Student: The target is a bacterial YdhG-like domain-containing protein: MSKLSEAEQVAAYIAALDHPLKPQVETLRTIIKSAGPLSERIKWNAPSYYYKEDFVTFNLHDKKAIRLIFHHPSIVAVKSDILEGDWKDRRIVYIKNAEEASSKKAELERIIKDWLQIVGG

The starting nanobody, numbered sequentially along its chain, is: QVQLVESGGGLVQAGGSLRLSCAASGFTFDDRVVAWFRRAPGKEREFVAAIIVGDGSTFYTDSVKGRFTISRDHAKNTVSLQMNSLRPEDTAVYYCAANDIGFGPFEARYYDYWGQGTRVTVSA

This is the structural model for those sequences.
Amino acid sequence: MSKLSEAEQVAAYIAALDHPLKPQVETLRTIIKSAGPLSERIKWNAPSYYYKEDFVTFNLHDKKAIRLIFHHPSIVAVKSDILEGDWKDRRIVYIKNAEEASSKKAELERIIKDWLQIVGG
Amino acid sequence: QVQLVESGGGLVQAGGSLRLSCAASGFTFDDRVVAWFRRAPGKEREFVAAIIVGDGSTFYTDSVKGRFTISRDHAKNTVSLQMNSLRPEDTAVYYCAANDIGFGPFEARYYDYWGQGTRVTVSA
């Protein structure tokens, strides 16, 4: 009880989460963890994923959509129709419901795999 | 046009207080993250405090916890930073910043809108 691992802290955070799209947060966690050797932790007050450097973090303040913030600067080299925005160093994927979590799964996996290739994975 | 305007800076003796304000024009702060950053002479800009305006969540750098309070006023479309127990090391230009993505309260690169800054000088 006195110390939780990083993964246990993410699990505890999600278990306590009061969000209309909580089932989709659980689905996205599974997708992200299965796509490659990303580690998970709580950072910026949300589940956050990294490989050497921070890469993608959940933003759960919006009750109408999950925002996956891809905030490693090299994300701009990854091409995908579901990566939204034109910032020089970040992109967002939005998940608004269960259908989007399912339909965007393969592309999310490809985004993560492409990024891992760029950073020398 | 989006503009952020800081006010409330000035000269104060150590131990004193100042209240900074950030007013927005051209948009509202609703559903945004608003933060204060500061730049001391000869140093890089650093995070001070942030508020997620929609739910009121606040974040502070360790050196200001217990002394500074960030708050919002929805009716005035402003965010304020109450600075108590000021120290000479708090001397800096203080910048208000905002972002639309609701993420990254600690890193300046996530903030898309910036004010021009207000100077705070704390004399010994």
């Amino acid at each position: 009880m006195s110390k939780l691992s990083e993964a246990e802290q993410v699990a505890a955070y999600i278990a306590a989460l009061d969000h209309p799209l909580k089932p989709q947060v659980e689905t996205l966690r599974t997708i992200i963890k299965s796509a490659g050797p990303l580690s998970e932790r709580i950072k910026w007050n949300a589940p956050s994923y990294y490989y050497k450097e921070d890469f993608v973090t959940f933003n759960l303040h919006d009750k109408k959509a999950i925002r996956l913030i891809f905030h490693h600067p090299s994300i701009v080299a990854v091409k995908s129709d579901i990566l939204e925005g034109d910032w020089k160093d970040r992109r967002i994927v939005y998940i608004k419901n269960a259908e989007e979590a399912s339909s965007k799964k393969a592309e999310l996996e490809r985004i993560i795999k492409d990024w891992l290739q760029i950073v020398g994975g | 046009q989006v503009q952020l305007v800081e006010s409330g800076g000035g000269l104060v003796q150590a131990g004193g207080s100042l209240r900074l304000s950030c007013a927005a024009s051209g948009f509202t702060f609703d559903d945004r993250v608003v933060a204060w950053f500061r730049r001391a002479p000869g140093k890089e800009r650093e995070f001070v405090a942030a508020i997620i305006v929609g739910d009121g969540s606040t974040f502070y750098t360790d050196s200001v916890k217990g002394r500074f309070t960030i708050s919002r006023d929805h009716a005035k479309n402003t965010v304020s930073l109450q600075m108590n127990s000021l120290r000479p090391e708090d001397t800096a230009v203080y910048y208000c910043a905002a972002n639309d993505i609701g993420f990254g309260p600690f890193e300046a690169r996530y903030y898309d809108y910036w004010g021009q800054g207000t100077r705070v000088t704390v004399s010994a």

Tutor: Every structure and outcome here is a computed prediction, not a laboratory measurement.

Student: The first mutant has I52Q in the binder's CDR2 loop and D112E in CDR3. The parent sequence has no reliable pose, so their contacts are unknown. Improvement or regression?

Tutor: Neither; predicted binding is on par, and the nanobody still has no clear placement.

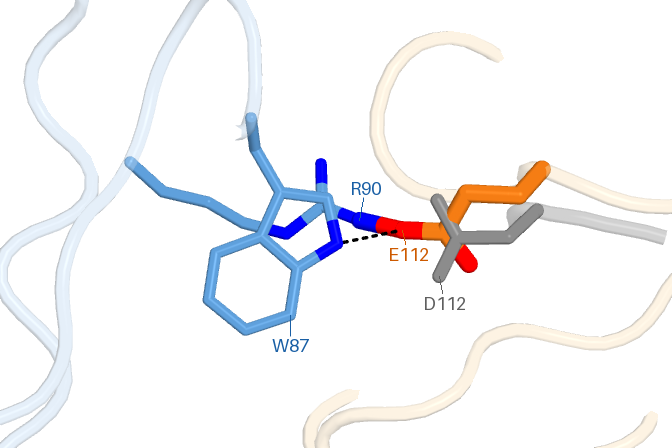
D112E is shown with target W87 and R90, with the old side chain gray, the new one orange and target residues blue. Dashes in these pictures mark polar contacts in a single prediction; the text counts only contacts that most of the models share.

Student: I52A with G102A in CDR3, again without known contacts: keep or toss?

Tutor: Either, as modelled binding is about the same. No convincing pose emerges, and the parent sequence stays.

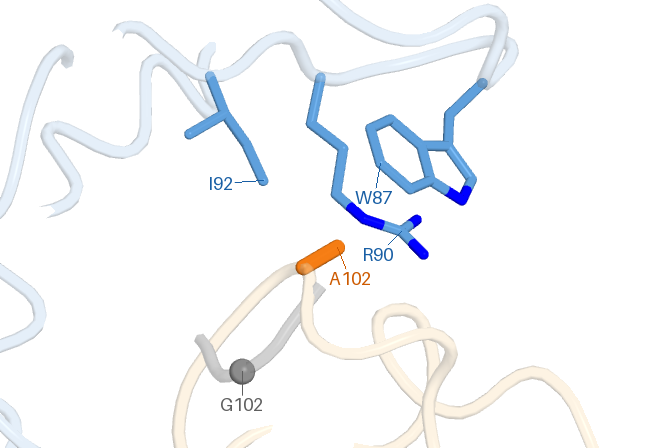
G102A is shown with target W87, R90 and I92, the old binder overlaid on the new pose.

Student: R109A and D112I remove two CDR3 charges with no established partners. If built, would this mutant beat the parent sequence?

Tutor: Probably not; it is predicted to fall short. Without a trustworthy pose, contacts cannot say why.

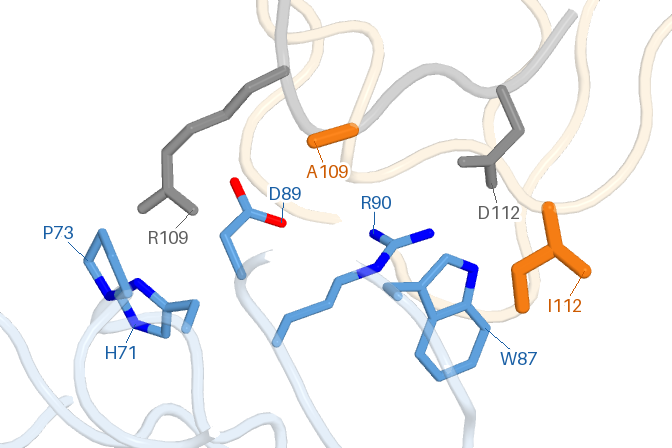
R109A and D112I are shown with target H71, W87, D89 and R90.

Student: Suppose someone swaps in D31E in CDR1, plus F103V and F106D in CDR3, none with known contacts. Is that an upgrade?

Tutor: Yes, a large predicted upgrade, and this becomes the parent sequence. A defined pose appears: binder E31 forms a salt bridge with target R67, V103 nestles against target W44, T57, I69 and H71, and D106 hydrogen-bonds to target W44. Smaller side chains may let the loop settle, though no change can be credited alone.

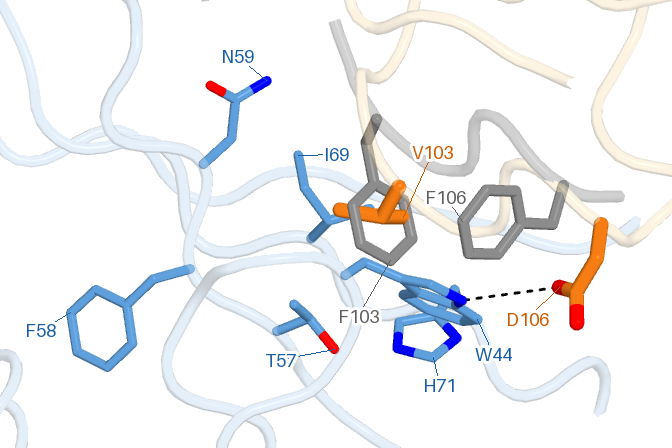
F103V and F106D are shown with target W44, T57, I69 and H71.

Student: V103L enlarges that valine, and D112W replaces an aspartate that hydrogen-bonds to target W87 and pairs with target R90. How does this fare?

Tutor: Far worse in the prediction, with no dependable pose. Crowding at binder 103 or the lost salt bridge could be responsible.

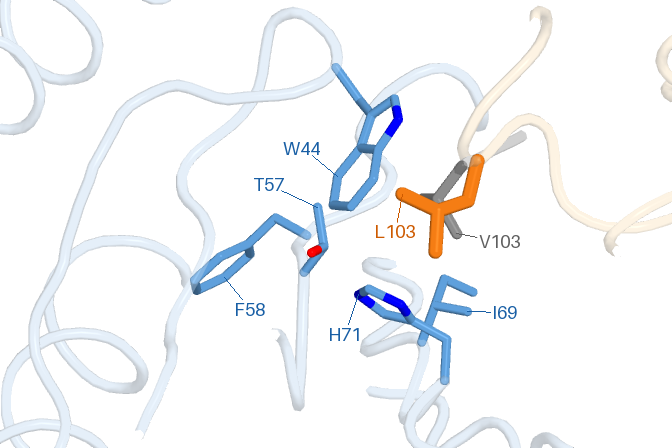
V103L is shown with target W44, T57, I69 and H71.

Student: Now D55Q, I101W and Y110N. Binder D55, in CDR2, grazes target H61. I101 has a backbone hydrogen bond to target N59 and rests on I69, W87 and R90. Y110 hydrogen-bonds to target H71 and leans on it and R90. Up, down or flat?

Tutor: Predicted binding is sharply down, and the pose becomes uncertain. Tryptophan may be too bulky, while asparagine gives up an aromatic surface.

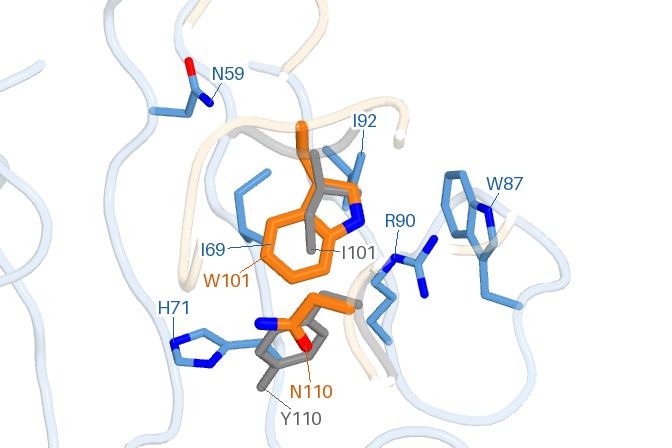
I101W and Y110N are shown with target N59, I69, H71, W87 and R90.

Student: Binder G102 brushes target N59 and H61, and P105 lies against target W44. Is G102A with P105G an improvement or a regression?

Tutor: A predicted regression. Binder A102 stays peripheral and I101 gains target I92, but G105 scarcely reaches target W44 and D106 loses its hydrogen bond there. Trading rigid proline for glycine may loosen the loop.

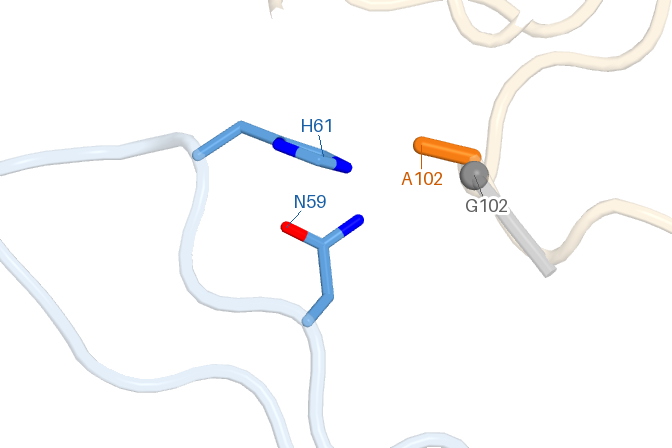
G102A is shown with target N59 and H61.

Student: D55S and F59Y alter CDR2, where D55 skims target H61 and F59 rests on target W44. Keep or toss?

Tutor: Toss; computed binding worsens. S55 still skims the histidine, while Y59 keeps the packing and adds a hydrogen bond to target W44's backbone. These contacts don't explain the decline.

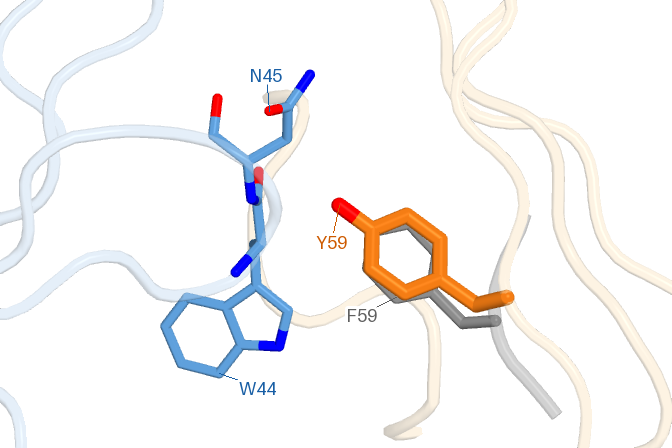
F59Y is shown with target W44 and N45.

Student: Binder P105 and D106 engage target W44, while R109 bonds to target H71's backbone and forms a salt bridge with D89. Would a mutant with P105Y, D106I and R109N beat the parent sequence?

Tutor: Probably not; it is expected to fall far short. No reliable pose survives, perhaps because several anchors go at once.

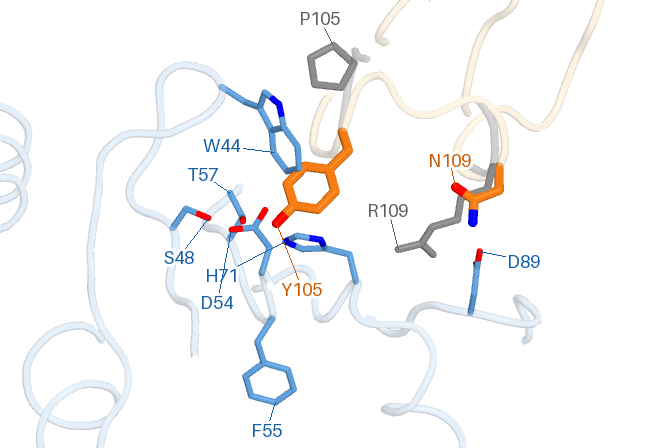
R109N and P105Y are overlaid on the earlier pose, with target W44, T57, H71 and D89.

Student: Suppose R109F and D112M go in, replacing the binder's salt-bridge partners for target D89 and R90. An upgrade?

Tutor: No, a predicted downgrade. In a different pose, binder F109 meets target W44, T57 and H71, with a backbone bond to R90, and M112 meets target I69, W87, R90 and I92. Greasy contacts apparently don't make up for the charge pairs.

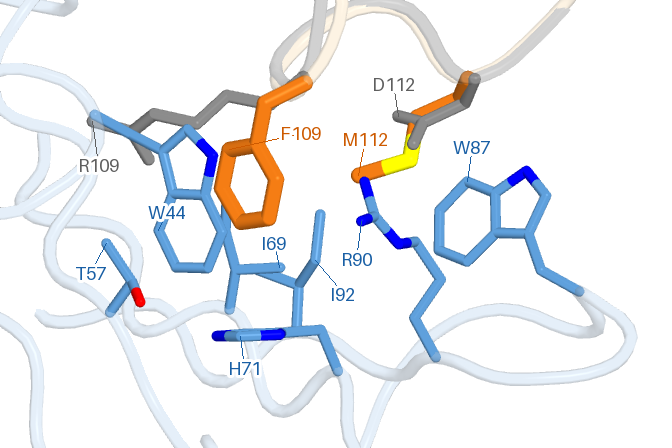
R109F and D112M are shown with target W44, H71, W87 and R90, the old binder overlaid on the new pose.

Student: How does G102A fare with P105V, replacing the glycine near target N59 and H61 and the proline on target W44?

Tutor: It is predicted to fare worse. Binder V105 keeps contact with target W44 and A102 makes only glancing contacts, but I101 loses target W87. The loop's shape may depend on glycine, proline or both.

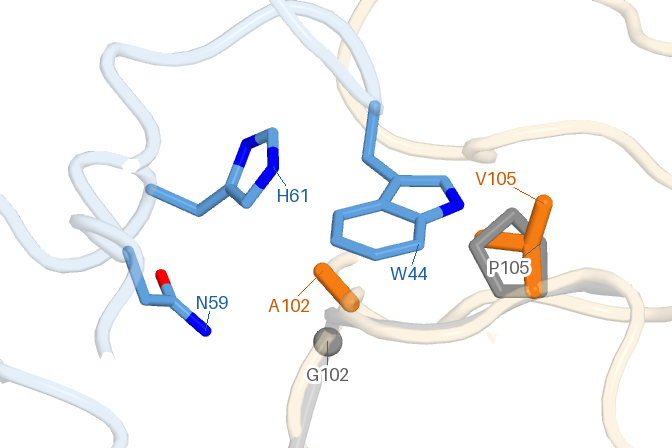
G102A and P105V are shown with target W44, N59 and H61.

Student: I52V trims a side chain lying on target H61, and Y110F removes the hydroxyl from the tyrosine bonded to target H71. Up, down or flat?

Tutor: Up, by prediction, and both changes enter the parent sequence. Binder V52 retains target H61, F110 sits against target H71 and R90 without the hydrogen bonds, and V103 gains target N59. The ring may matter more than its hydroxyl, but neither change is isolated.

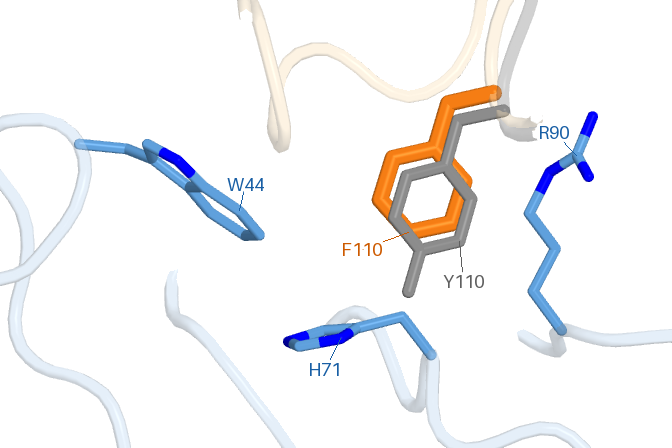
Y110F is shown with target W44, H71 and R90.

Student: G102L and D106F replace the glycine beside target N59 and H61 and the aspartate bonded to target W44. Improvement or regression?

Tutor: A large modelled regression, leaving no credible pose. Added bulk and a lost hydrogen bond are both plausible causes.

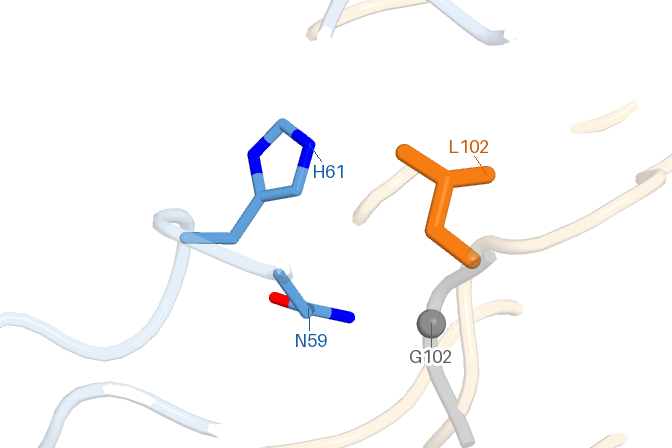
G102L is shown with target N59 and H61.

Student: Binder D55 grazes target H61, V103 contacts target W44, T57, N59 and I69, and R109 holds target H71 and D89. D55L, V103L and R109K: keep or toss?

Tutor: Toss; predicted binding is much worse, and the placement is unresolved. Leucine at 103 is again a suspect, though lysine may also fail to reproduce arginine's bonds.

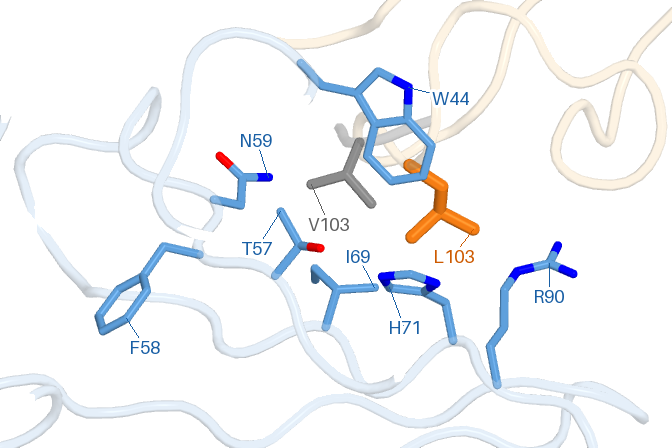
V103L is overlaid on the earlier pose, with target W44, T57, N59 and I69.

Student: Binder E31 now sits near the like-charged target D62, V52 touches target H61, and F59 touches target W44 and N45. Would E31K, V52H and F59Y together beat the parent sequence?

Tutor: Probably not; they are predicted to be even, so the parent sequence stays. Binder K31 pairs with target D62, H52 and D55 rest on target H61, and Y59 bonds to target W44's backbone but leaves N45. The cost of shedding water may offset the new polar bonds.

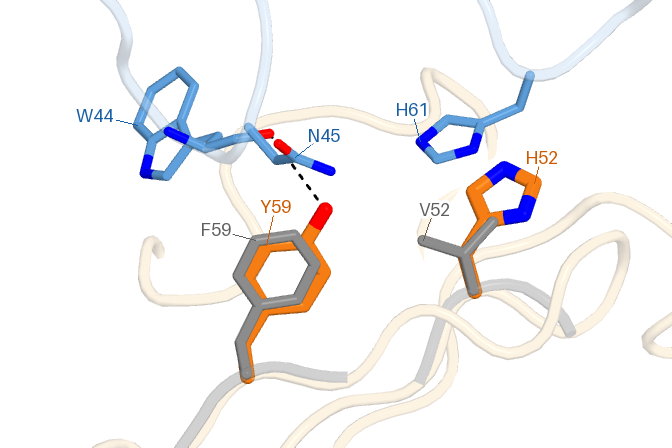
F59Y and V52H are shown with target W44, N45 and H61.

Student: Suppose D55R and D106S replace the aspartates skimming target H61 and bonding to target W44. An upgrade?

Tutor: No, a steep predicted downgrade. The pose shifts: binder R55 reaches target H71's backbone and P73, close to the positive R90. S106 has no steady partner, and binder V52 and F59 lose their packing. Losing the anchor on target W44 may let the nanobody slide.

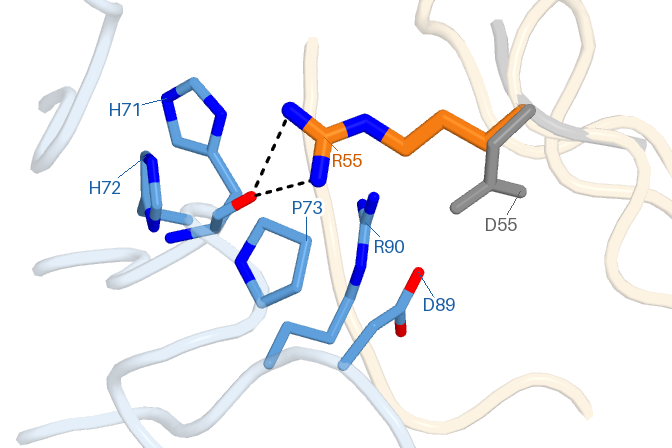
D55R is shown with target H71, P73 and R90, the old binder overlaid on the new pose.

Student: Binder G54 has no lasting contact, while I101 engages target N59, I69, W87 and R90. How do G54I and I101V fare?

Tutor: Better in the prediction, and both join the parent sequence. Binder I54 and D55 press on target H61, and V101 keeps the old contacts while adding target I92. Binder D100 gains target W87 and F110 gains target W44, although V103 loses target N59 and D112 its bond to target W87. Broader packing from either change may explain the gain.

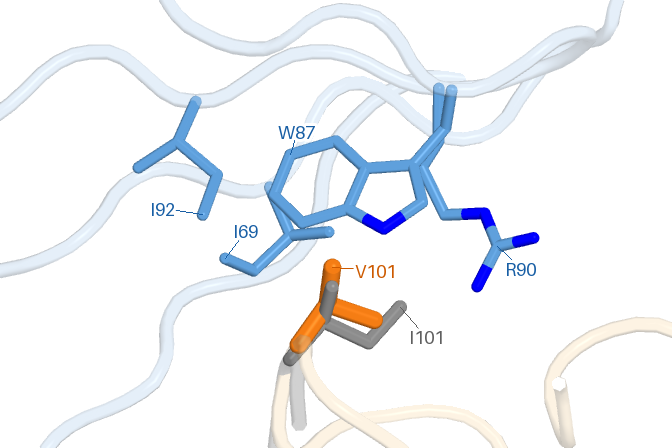
I101V is shown with target I69, W87, R90 and I92.

Student: V103I enlarges the valine on target W44, T57 and I69, and D106L replaces the aspartate bonded to W44. Up, down or flat?

Tutor: Far down, as modelled. Binder I103 touches target T57, N59, I69 and H71, but I103, L106 and binder F59 all lack their hold on target W44, which probably explains the drop.

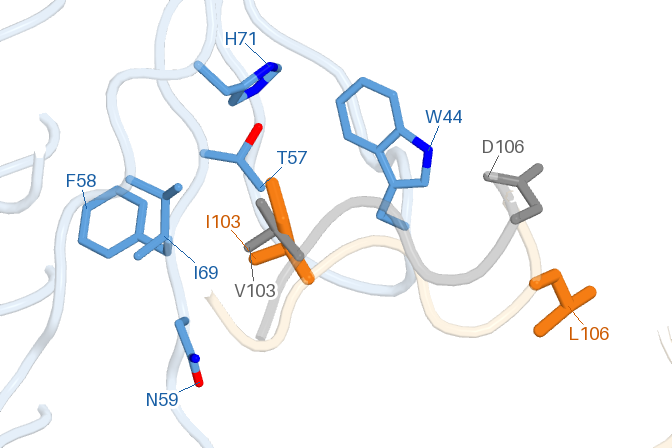
V103I and D106L are shown with target W44, T57, N59, I69 and H71.

Student: Which design comes out best overall?

Tutor: The one carrying D31E, I52V, G54I, I101V, F103V, F106D and Y110F, with a confident modelled interface and far better predicted binding than the start: QVQLVESGGGLVQAGGSLRLSCAASGFTFDERVVAWFRRAPGKEREFVAAIVVIDGSTFYTDSVKGRFTISRDHAKNTVSLQMNSLRPEDTAVYYCAANDVGVGPDEARFYDYWGQGTRVTVSA

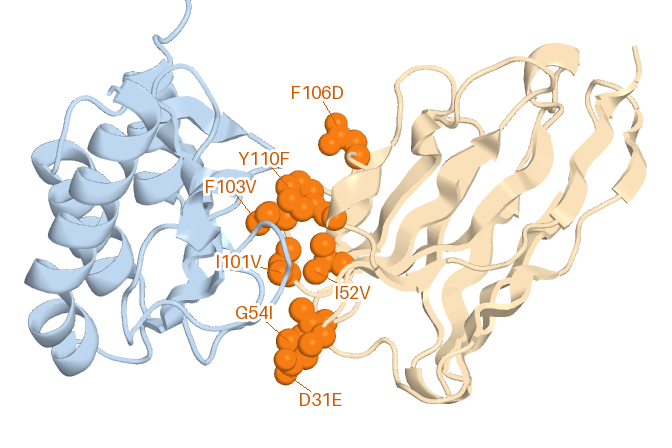
The final complex shows the target in pale blue and the binder in pale orange, with side chains that differ from the start as orange spheres.

Student: What does this target want from a binder?

Tutor: The predictions favor compact hydrophobic residues in CDR3: V101 against target I69, W87, R90 and I92, and V103 against target W44, T57 and I69. They favor surrounding target W44 with binder F59, P105, F110 and a hydrogen-bonding D106, and covering target H61 with aliphatic V52 and I54. Binder R109 and D112 supply opposite charges for target D89 and R90. Binder E31 pairs with target R67, though that position seems more tolerant.

Because the changes come in groups, individual roles remain inferences. Still, the predictions argue against enlarging binder positions 101 to 103, replacing P105 or D106, or trading the CDR3 salt bridges for hydrophobic bulk.